Researcher: The target is a relaxase/mobilization nuclease domain-containing protein from Helicobacter.

Target sequence: LNYKFSKANKSQAVVVKLLSNLGKKGVKNAISYCIRNSENSFAINENGELVTTKEILQEWGKNFSDNENSKEAWHLCFSIKERATQQNLEKLQASVSEVMQQNFFGYKYAMILHTHQNNPHIHIIVNKRNFLTNKKIHFKNKGDIKEFFSDIRDDFAYSLR

Starting minibinder sequence: MVKKITEAEADALRARLAAAVREFRAEAGPDDNLTSDDFIAWLKKNRPDLYREARENGFALGDIENVWIIAIHQE

Predicted structure:
């Protein structure tokens, strides 16, 4: 019964989206936009360190192609349908960190928390090149991407409990 | 031929691109997982004059990607 009420209030309670598949300039633009519009002028990287746009681009950009059709990063968004209380923000950040560690092992990424409007959310810019395998994220079709993000959404909802 | 447009003209062009984002999303339906790649492909096919205008006025693909991100973030 409580599961049904939770389900009914539900899928609006958590959101995970792939927003963009970014080339080199797009990565710069996306990170800059997310940081400029955050309350803190920094991102949090995969190691929990505070980093600036410049630091991220200096580290990642060495391996980016200048071909603007070469996609170098994914832009993700994680959101909850809850007020931006300190408790909810801490929970959101901890849960997104856990999900990223579980599903993006070996990837570098930048997390930026936004507390705008009614619903807090975290932007993630994830470098598509796994630094352990040196391979970029690649899916044969959109169905496989959709399924991958469906699994991430489930992990996110679970982690938030 | 590189044109130098004003910031106001660039803002107007961004607004037109944002309107195109809304048009594309309305056509695609409510629950699609659309990305900037899908929008750019749609723009090149269905609004080629707008796409060309953006590119000729200094908008790289990354600038169009940014319009997409901002537009979908604003609801």
């Amino acid at each position: 019964l409580n599961y049904k009420f939770s389900k009914a209030n539900k899928s609006q309670a958590v959101v995970v989206k792939l927003l963009s598949n970014l080339g080199k300039k797009g990565v710069k633009n996306a990170i800059s936009y997310c940081i400029r519009n955050s309350e803190n002028s920094f991102a949090i990287n995969e190691n929990g360190e505070l980093v600036t746009t410049k630091e991220i681009l200096q580290e990642w950009g060495k391996n980016f192609s200048d071909n603007e059709n070469s996609k170098e990063a994914w832009h993700l968004c994680f959101s909850i349908k809850e007020r931006a209380t300190q408790q909810n923000l801490e929970k959101l950040q901890a849960s997104v960190s856990e999900v990223m560690q579980q599903n993006f092992f070996g990837y570098k990424y930048a997390m930026i928390l936004h507390t705008h409007q009614n619903n807090p959310h975290i932007h993630i810019i994830v470098n598509k090149r796994n630094f352990l395998t040196n391979k970029k994220i690649h899916f044969k079709n959109k169905g496989d991407i959709k399924e991958f993000f469906s699994d991430i959404r489930d992990d996110f909802a679970y982690s938030l409990r | 031929m590189v044109k130098k447009i004003t910031e106001a003209e660039a803002d107007a062009l961004r607004a037109r691109l944002a309107a195109a984002v809304r048009e594309f999303r309305a056509e695609a339906g409510p629950d699609d997982n659309l990305t900037s790649d899908d929008f750019i492909a749609w723009l090149k096919k269905n609004r080629p004059d707008l796409y060309r205008e953006a590119r000729e006025n200094g908008f790289a693909l990354g600038d169009i990607e940014n319009v997409w991100i901002i537009a979908i973030h604003q609801e």

Modeller: All structures and changes in binding here are computed predictions, not measurements.

Researcher: What does the binder mutation Arg55Lys do to complex formation?

Modeller: It is predicted to have little effect. Arginine and lysine both form a salt bridge from the binder's third helix to target Glu68, so either positive side chain seems to serve. The starting design remains the reference, the best design so far, on which each mutation is made.

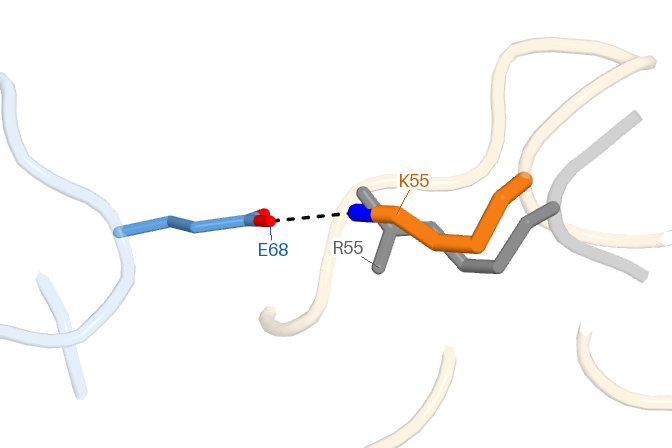
Arg55Lys beside target Glu68, with the old side chain gray, the new one orange and the target blue. In every panel, a dashed line is a polar contact in that particular model; the text counts only contacts that most of the models share.

Researcher: Tell me whether Ile69Gln leaves binding better or worse.

Modeller: Worse, by prediction. Ile69, on the binder's fourth helix, nestles against target Ser20, Tyr33 and His75. The glutamine variant cannot be placed reliably, but a polar amide probably suits that partly aromatic patch less well than a hydrocarbon.

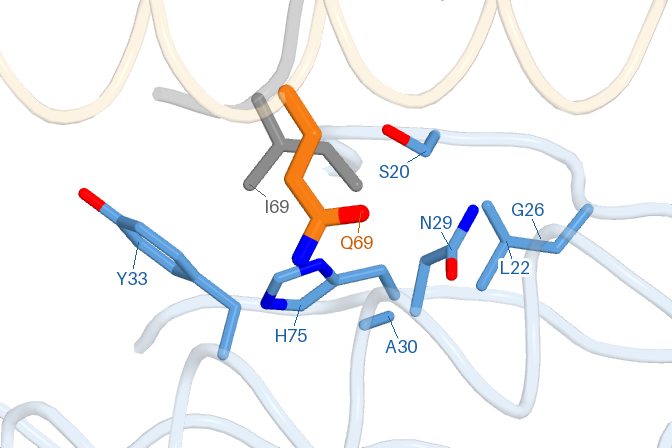
Ile69Gln among target residues including Ser20, Tyr33 and His75.

Researcher: Does Glu65Arg enhance affinity over the reference?

Modeller: No, predicted affinity is greatly diminished. Glu65, on the same binder helix, rests against target Leu22 and pairs with target Lys71. Arginine's placement is uncertain; it may crowd the site, and its positive charge may repel that lysine.

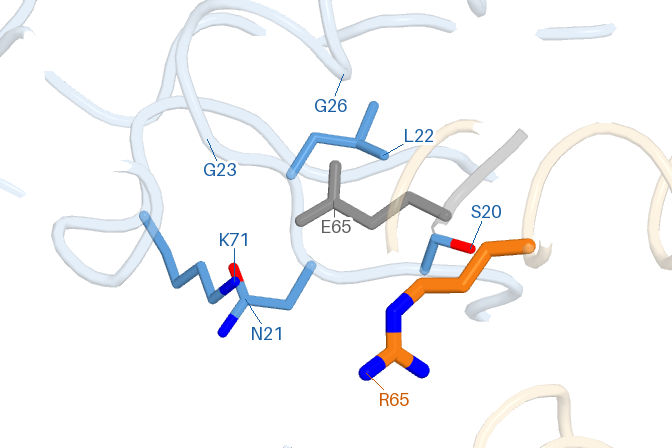
Glu65Arg with nearby target residues, including Leu22 and Lys71.

Researcher: Any binding penalty from Gly62Thr?

Modeller: Yes, a predicted penalty. The backbone of Gly62, early in the binder's fourth helix, hydrogen-bonds to target Asn29. A branched side chain might be awkward to fit in this design, though there is no dependable structure of the variant to show it.

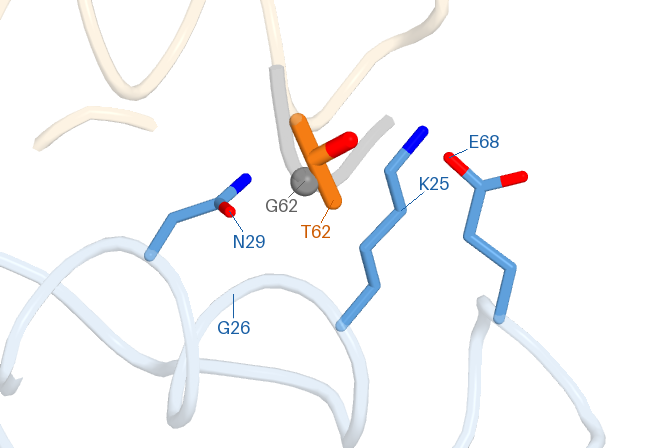
Gly62Thr with target Lys25, Gly26, Asn29 and Glu68.

Researcher: Predict how Leu61Glu affects complex formation.

Modeller: Complex formation is predicted to be disfavoured. Binder Leu61 lies against target Glu68 and makes a backbone hydrogen bond to it. The new arrangement is unresolved, but putting one carboxylate beside another plausibly causes repulsion.

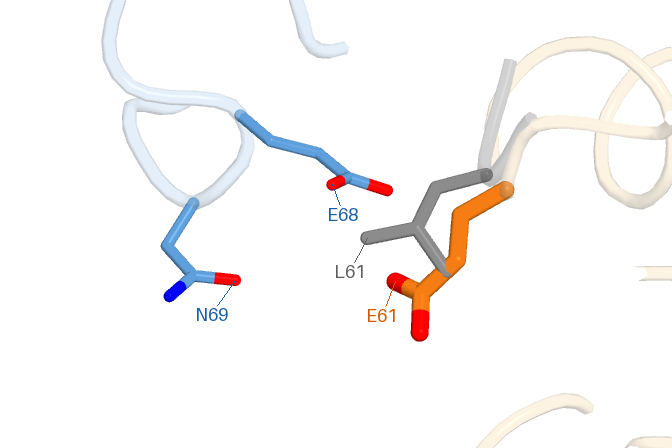
Leu61Glu beside target Glu68 and Asn69.

Researcher: Is binding better or worse with Arg55His?

Modeller: Worse, in the model. The variant has no trustworthy geometry, but histidine is shorter than arginine or lysine and mostly neutral. It probably cannot maintain the salt bridge that both of those make with target Glu68.

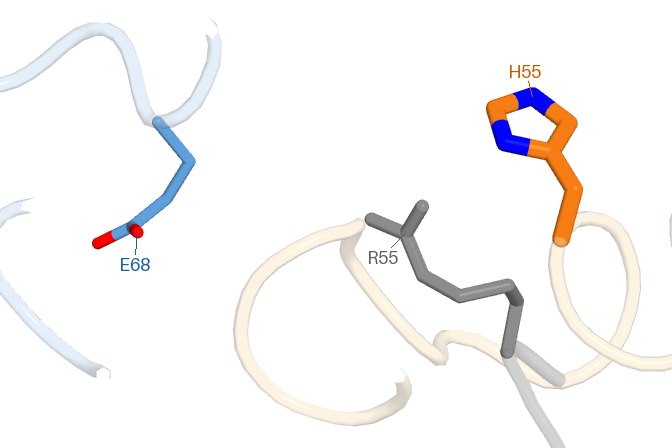
Arg55His beside target Glu68.

Researcher: Does the Thr35Ile variant show enhanced affinity?

Modeller: Yes, predicted affinity is enhanced. Thr35, in a binder loop, contacts target Leu18, whereas isoleucine reaches both Leu18 and Leu19 on that strand. Binder Ser36 also gains a backbone-to-backbone hydrogen bond with target Leu19, while binder Asp37 loses its salt bridge to target Lys71. The closer fit along the strand seems to outweigh that loss, and this variant becomes the reference.

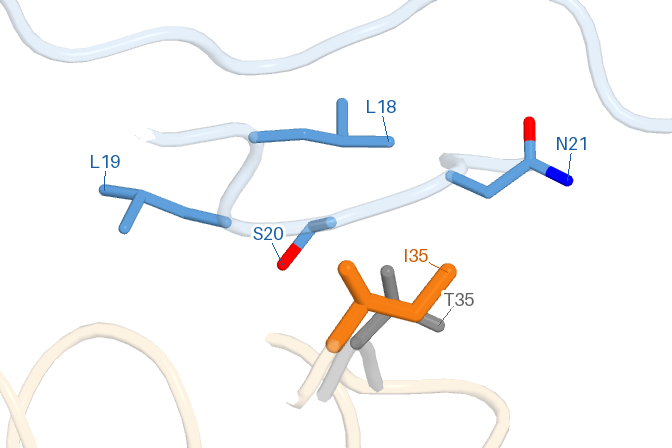
Thr35Ile with target Leu18, Leu19, Ser20 and Asn21.

Researcher: Is there a penalty for Asp37His?

Modeller: Yes, binding is predicted to weaken. Asp37, on the binder's second helix, still hydrogen-bonds to target Asn21 in the reference. Where histidine would sit is unclear; the lost negative charge or the added bulk could be responsible.

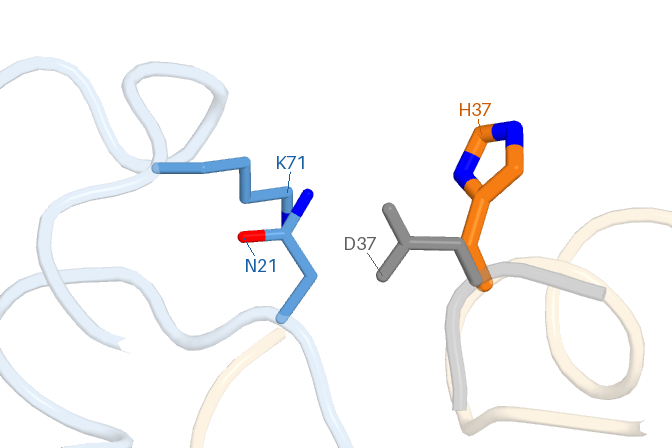
Asp37His with target Asn21 and Lys71.

Researcher: What do you expect from Leu61Asp?

Modeller: Complex formation is expected to be disfavoured. Aspartate still contacts target Glu68, but lacks leucine's backbone hydrogen bond and brings two negative charges close together. Both acidic replacements fare poorly here, which supports repulsion as the cause.

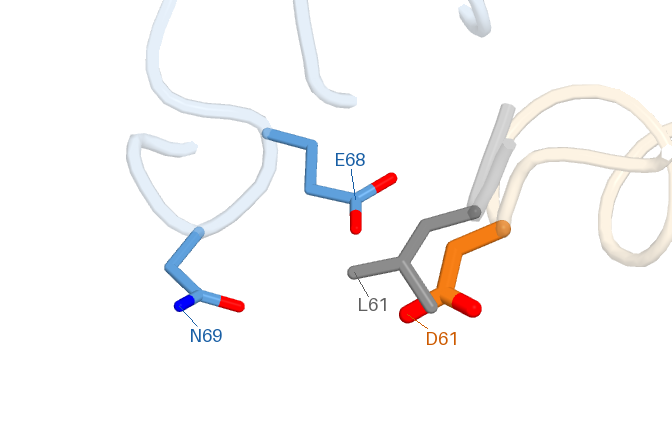
Leu61Asp beside target Glu68 and Asn69.

Researcher: Tell me whether Asn66Leu binds better or worse than the reference.

Modeller: Better, by prediction. Asn66, on the binder's fourth helix, leans on target Asn29. Leucine keeps that contact and adds Tyr33, one turn along the same target helix, whose aromatic ring is likely a good partner for a nonpolar side chain. The mutation joins Thr35Ile in the reference.

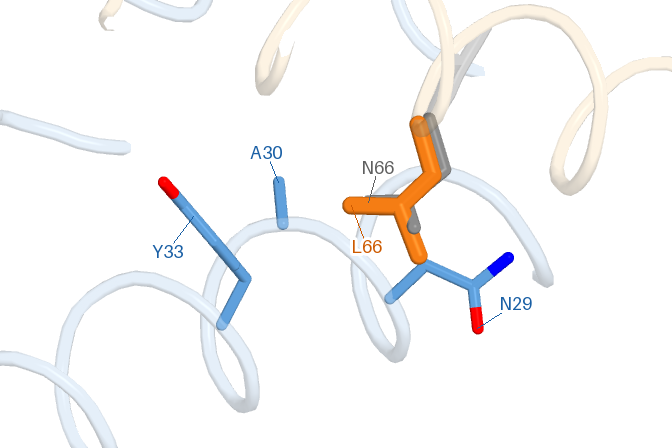
Asn66Leu with target Asn29, Ala30 and Tyr33.

Researcher: Does Glu75Asn raise affinity?

Modeller: No, computed affinity is comparable. The glutamate at the binder's C-terminus has no lasting contact with the target, and asparagine only grazes target His116. The reference keeps glutamate.

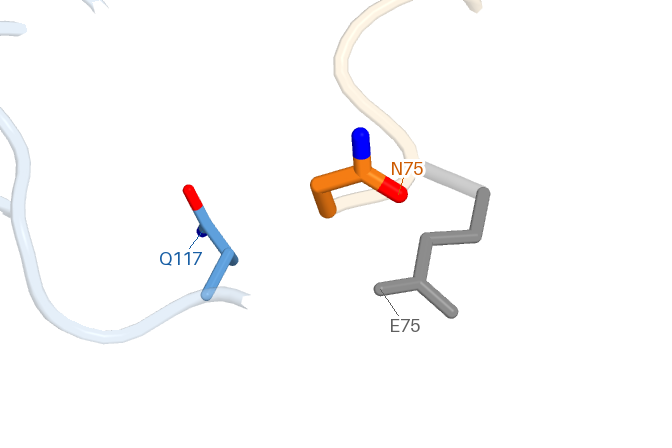
Glu75Asn with target Gln117, the old binder overlaid on the new pose.

Researcher: Any binding penalty from His73Asp?

Modeller: None; it is a predicted bonus. In the reference, His73, late in the binder's fourth helix, hydrogen-bonds to target Tyr33 and His123, rests against the latter, and makes a backbone hydrogen bond to target Gln117. Aspartate gives up the Gln117 bond, keeps the rest, and adds a hydrogen bond to target His121 and close contact with Tyr33. A compact carboxylate seems well suited to accepting hydrogen bonds from this cluster, and the mutation is carried forward.

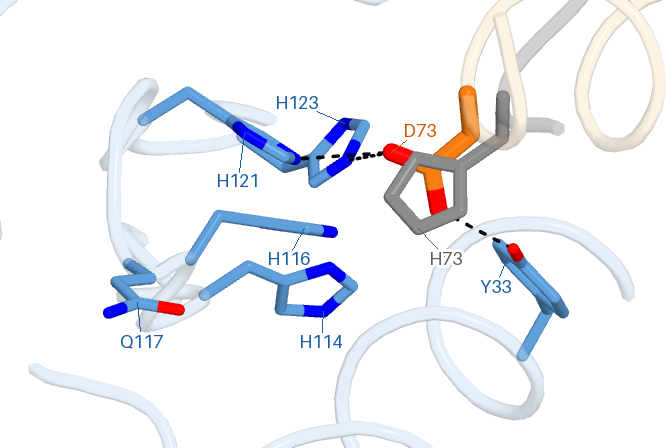
His73Asp among target residues including Tyr33, Gln117, His121 and His123.

Researcher: Predict the effect of Gln74Met on complex formation.

Modeller: It is predicted to be essentially unaffected. At this end of the binder helix, glutamine and methionine alike only brush target Tyr33, so the greasier side chain apparently finds little to cover. The reference stands.

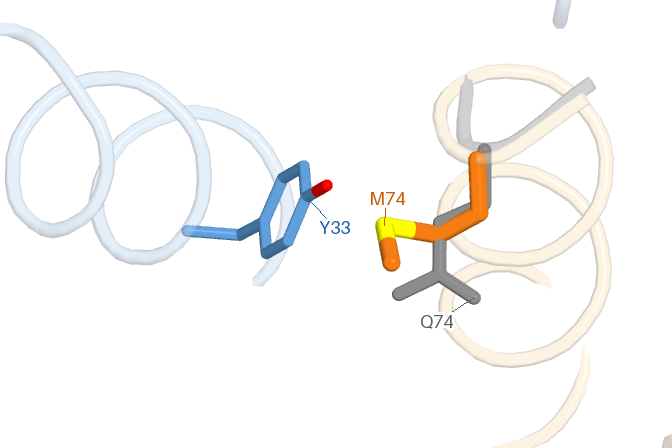
Gln74Met near target Tyr33.

Researcher: Does Asp37Leu leave binding better or worse?

Modeller: Worse, as modelled. By this round binder Asp37 only skims target Asn21 and Lys71, and leucine holds no consistent contact, so direct contacts explain little. Since histidine also loses here, a small, negative residue may be useful near the lysine even without a salt bridge.

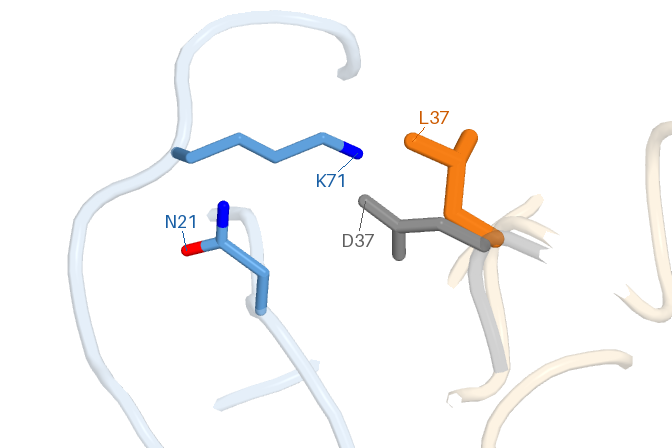
Asp37Leu with target Asn21 and Lys71.

Researcher: Does Gly62Thr enhance affinity when made on the current reference?

Modeller: No, predicted affinity is comparable. Threonine keeps the backbone hydrogen bond to target Asn29 and adds contact with target Lys25, while binder Asp73 gains a hydrogen bond to target His114. However, binder Arg55 and Leu61 lose their hold on target Glu68. Gains and losses may cancel, and glycine stays. The earlier penalty for this same mutation suggests that its effect depends on the surrounding sequence.

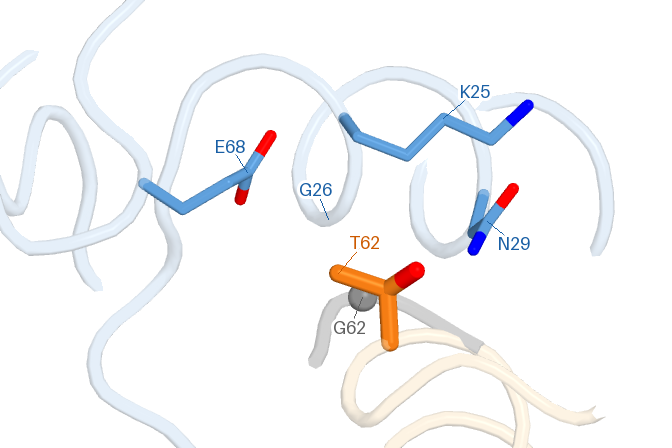
Gly62Thr with target Lys25, Gly26, Asn29 and Glu68.

Researcher: Does Leu34Phe cost anything in binding?

Modeller: No cost is predicted, and no bonus either. Both side chains make only glancing contact with target Leu18 from this binder loop, so the larger ring seems to add nothing. It is not kept.

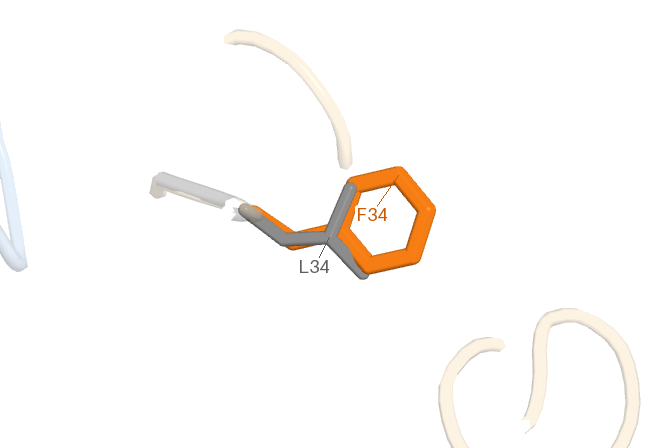
Leu34Phe, with no target residue close enough to be drawn.

Researcher: How does Asp32Glu affect complex formation?

Modeller: The prediction is about the same. Asp32, in the same binder loop, is just within reach of target Lys17, and the longer glutamate settles on no target partner. There seems to be little to lose, and the reference is unchanged.

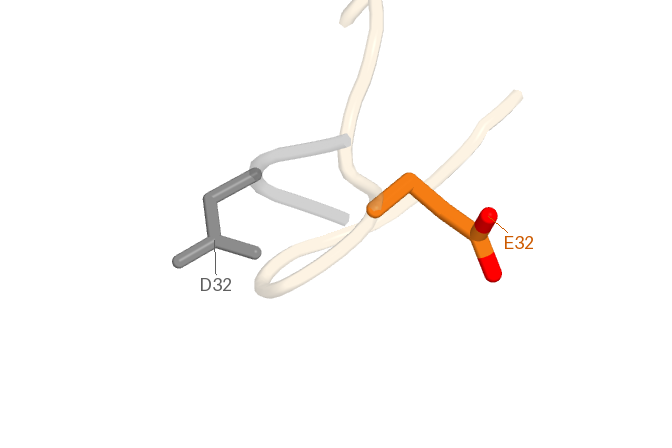
Asp32Glu, the old binder overlaid on the new pose, with no target residue near enough to be drawn.

Researcher: Is Ala60Val better or worse than the reference?

Modeller: Neither; modelled binding looks about equal. Ala60, just before the binder's fourth helix, lightly touches target Lys25 and Glu68. Valine sits more firmly against that lysine, but apparently not enough to matter, so alanine stays.

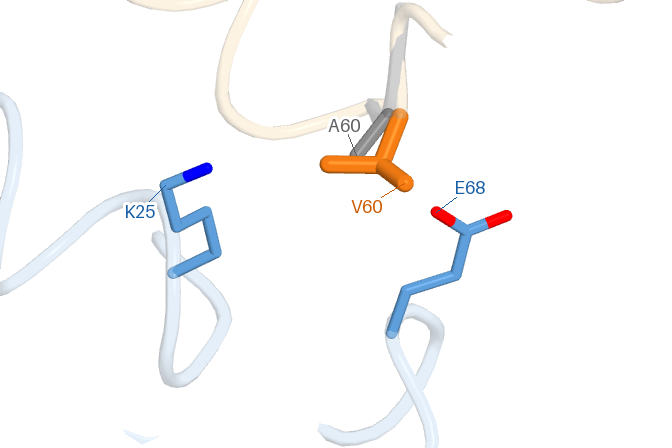
Ala60Val with target Lys25 and Glu68.

Researcher: Does Glu65Asp show enhanced affinity over the reference?

Modeller: Yes, predicted affinity is enhanced, and it becomes the reference. Aspartate keeps the contact with target Leu22 but loses the salt bridge to target Lys71, so the contacts do not explain the gain. Taken with the large loss for arginine, it may mean that a short, negative side chain fits best, without needing that bridge.

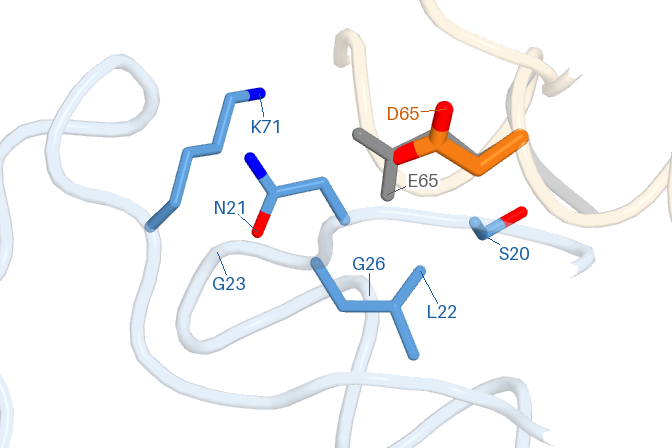
Glu65Asp with nearby target residues, including Leu22 and Lys71.

Researcher: Which design comes out best overall?

Modeller: The one carrying Thr35Ile, Glu65Asp, Asn66Leu and His73Asp. It is predicted to bind far better than the starting design, and its interface is modelled with confidence.

Final sequence: MVKKITEAEADALRARLAAAVREFRAEAGPDDNLISDDFIAWLKKNRPDLYREARENGFALGDIDLVWIIAIDQE

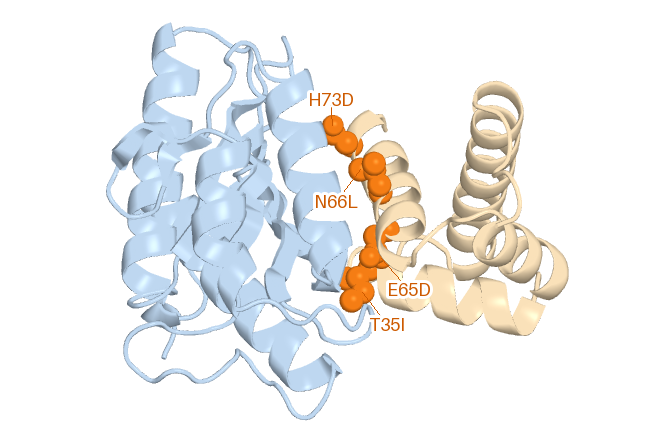
The whole final complex, with the target pale blue, the binder pale orange and the side chains that differ from the start as orange spheres.

Researcher: What does this target want from a binder?

Modeller: The predictions favour nonpolar side chains on two neighbouring patches. Binder Leu66, Ile69 and Ile70 gather around target Tyr33. Along the target strand, binder Ile35 covers Leu18 and Leu19; that second leucine also meets binder Ile72, and its backbone hydrogen-bonds with binder Ser36 and Trp68.

Around these patches, they favour well-matched polar groups: aspartate at binder position 73 for target Tyr33, His121 and His123, a long positive side chain at binder position 55 for target Glu68, and aspartate at binder positions 37 and 65. Binder Asp38 and Asp63 also form salt bridges with target Lys142 and Lys25 respectively, though no round tests them.

The predictions argue most strongly against arginine at binder position 65, and also against acids at 61, glutamine at 69, histidine at 55, and histidine or leucine at 37. Glycine is a safer choice than threonine at 62. The mutations tried at the fringe, at binder positions 32, 34, 60, 74 and 75, leave predicted binding about where it is.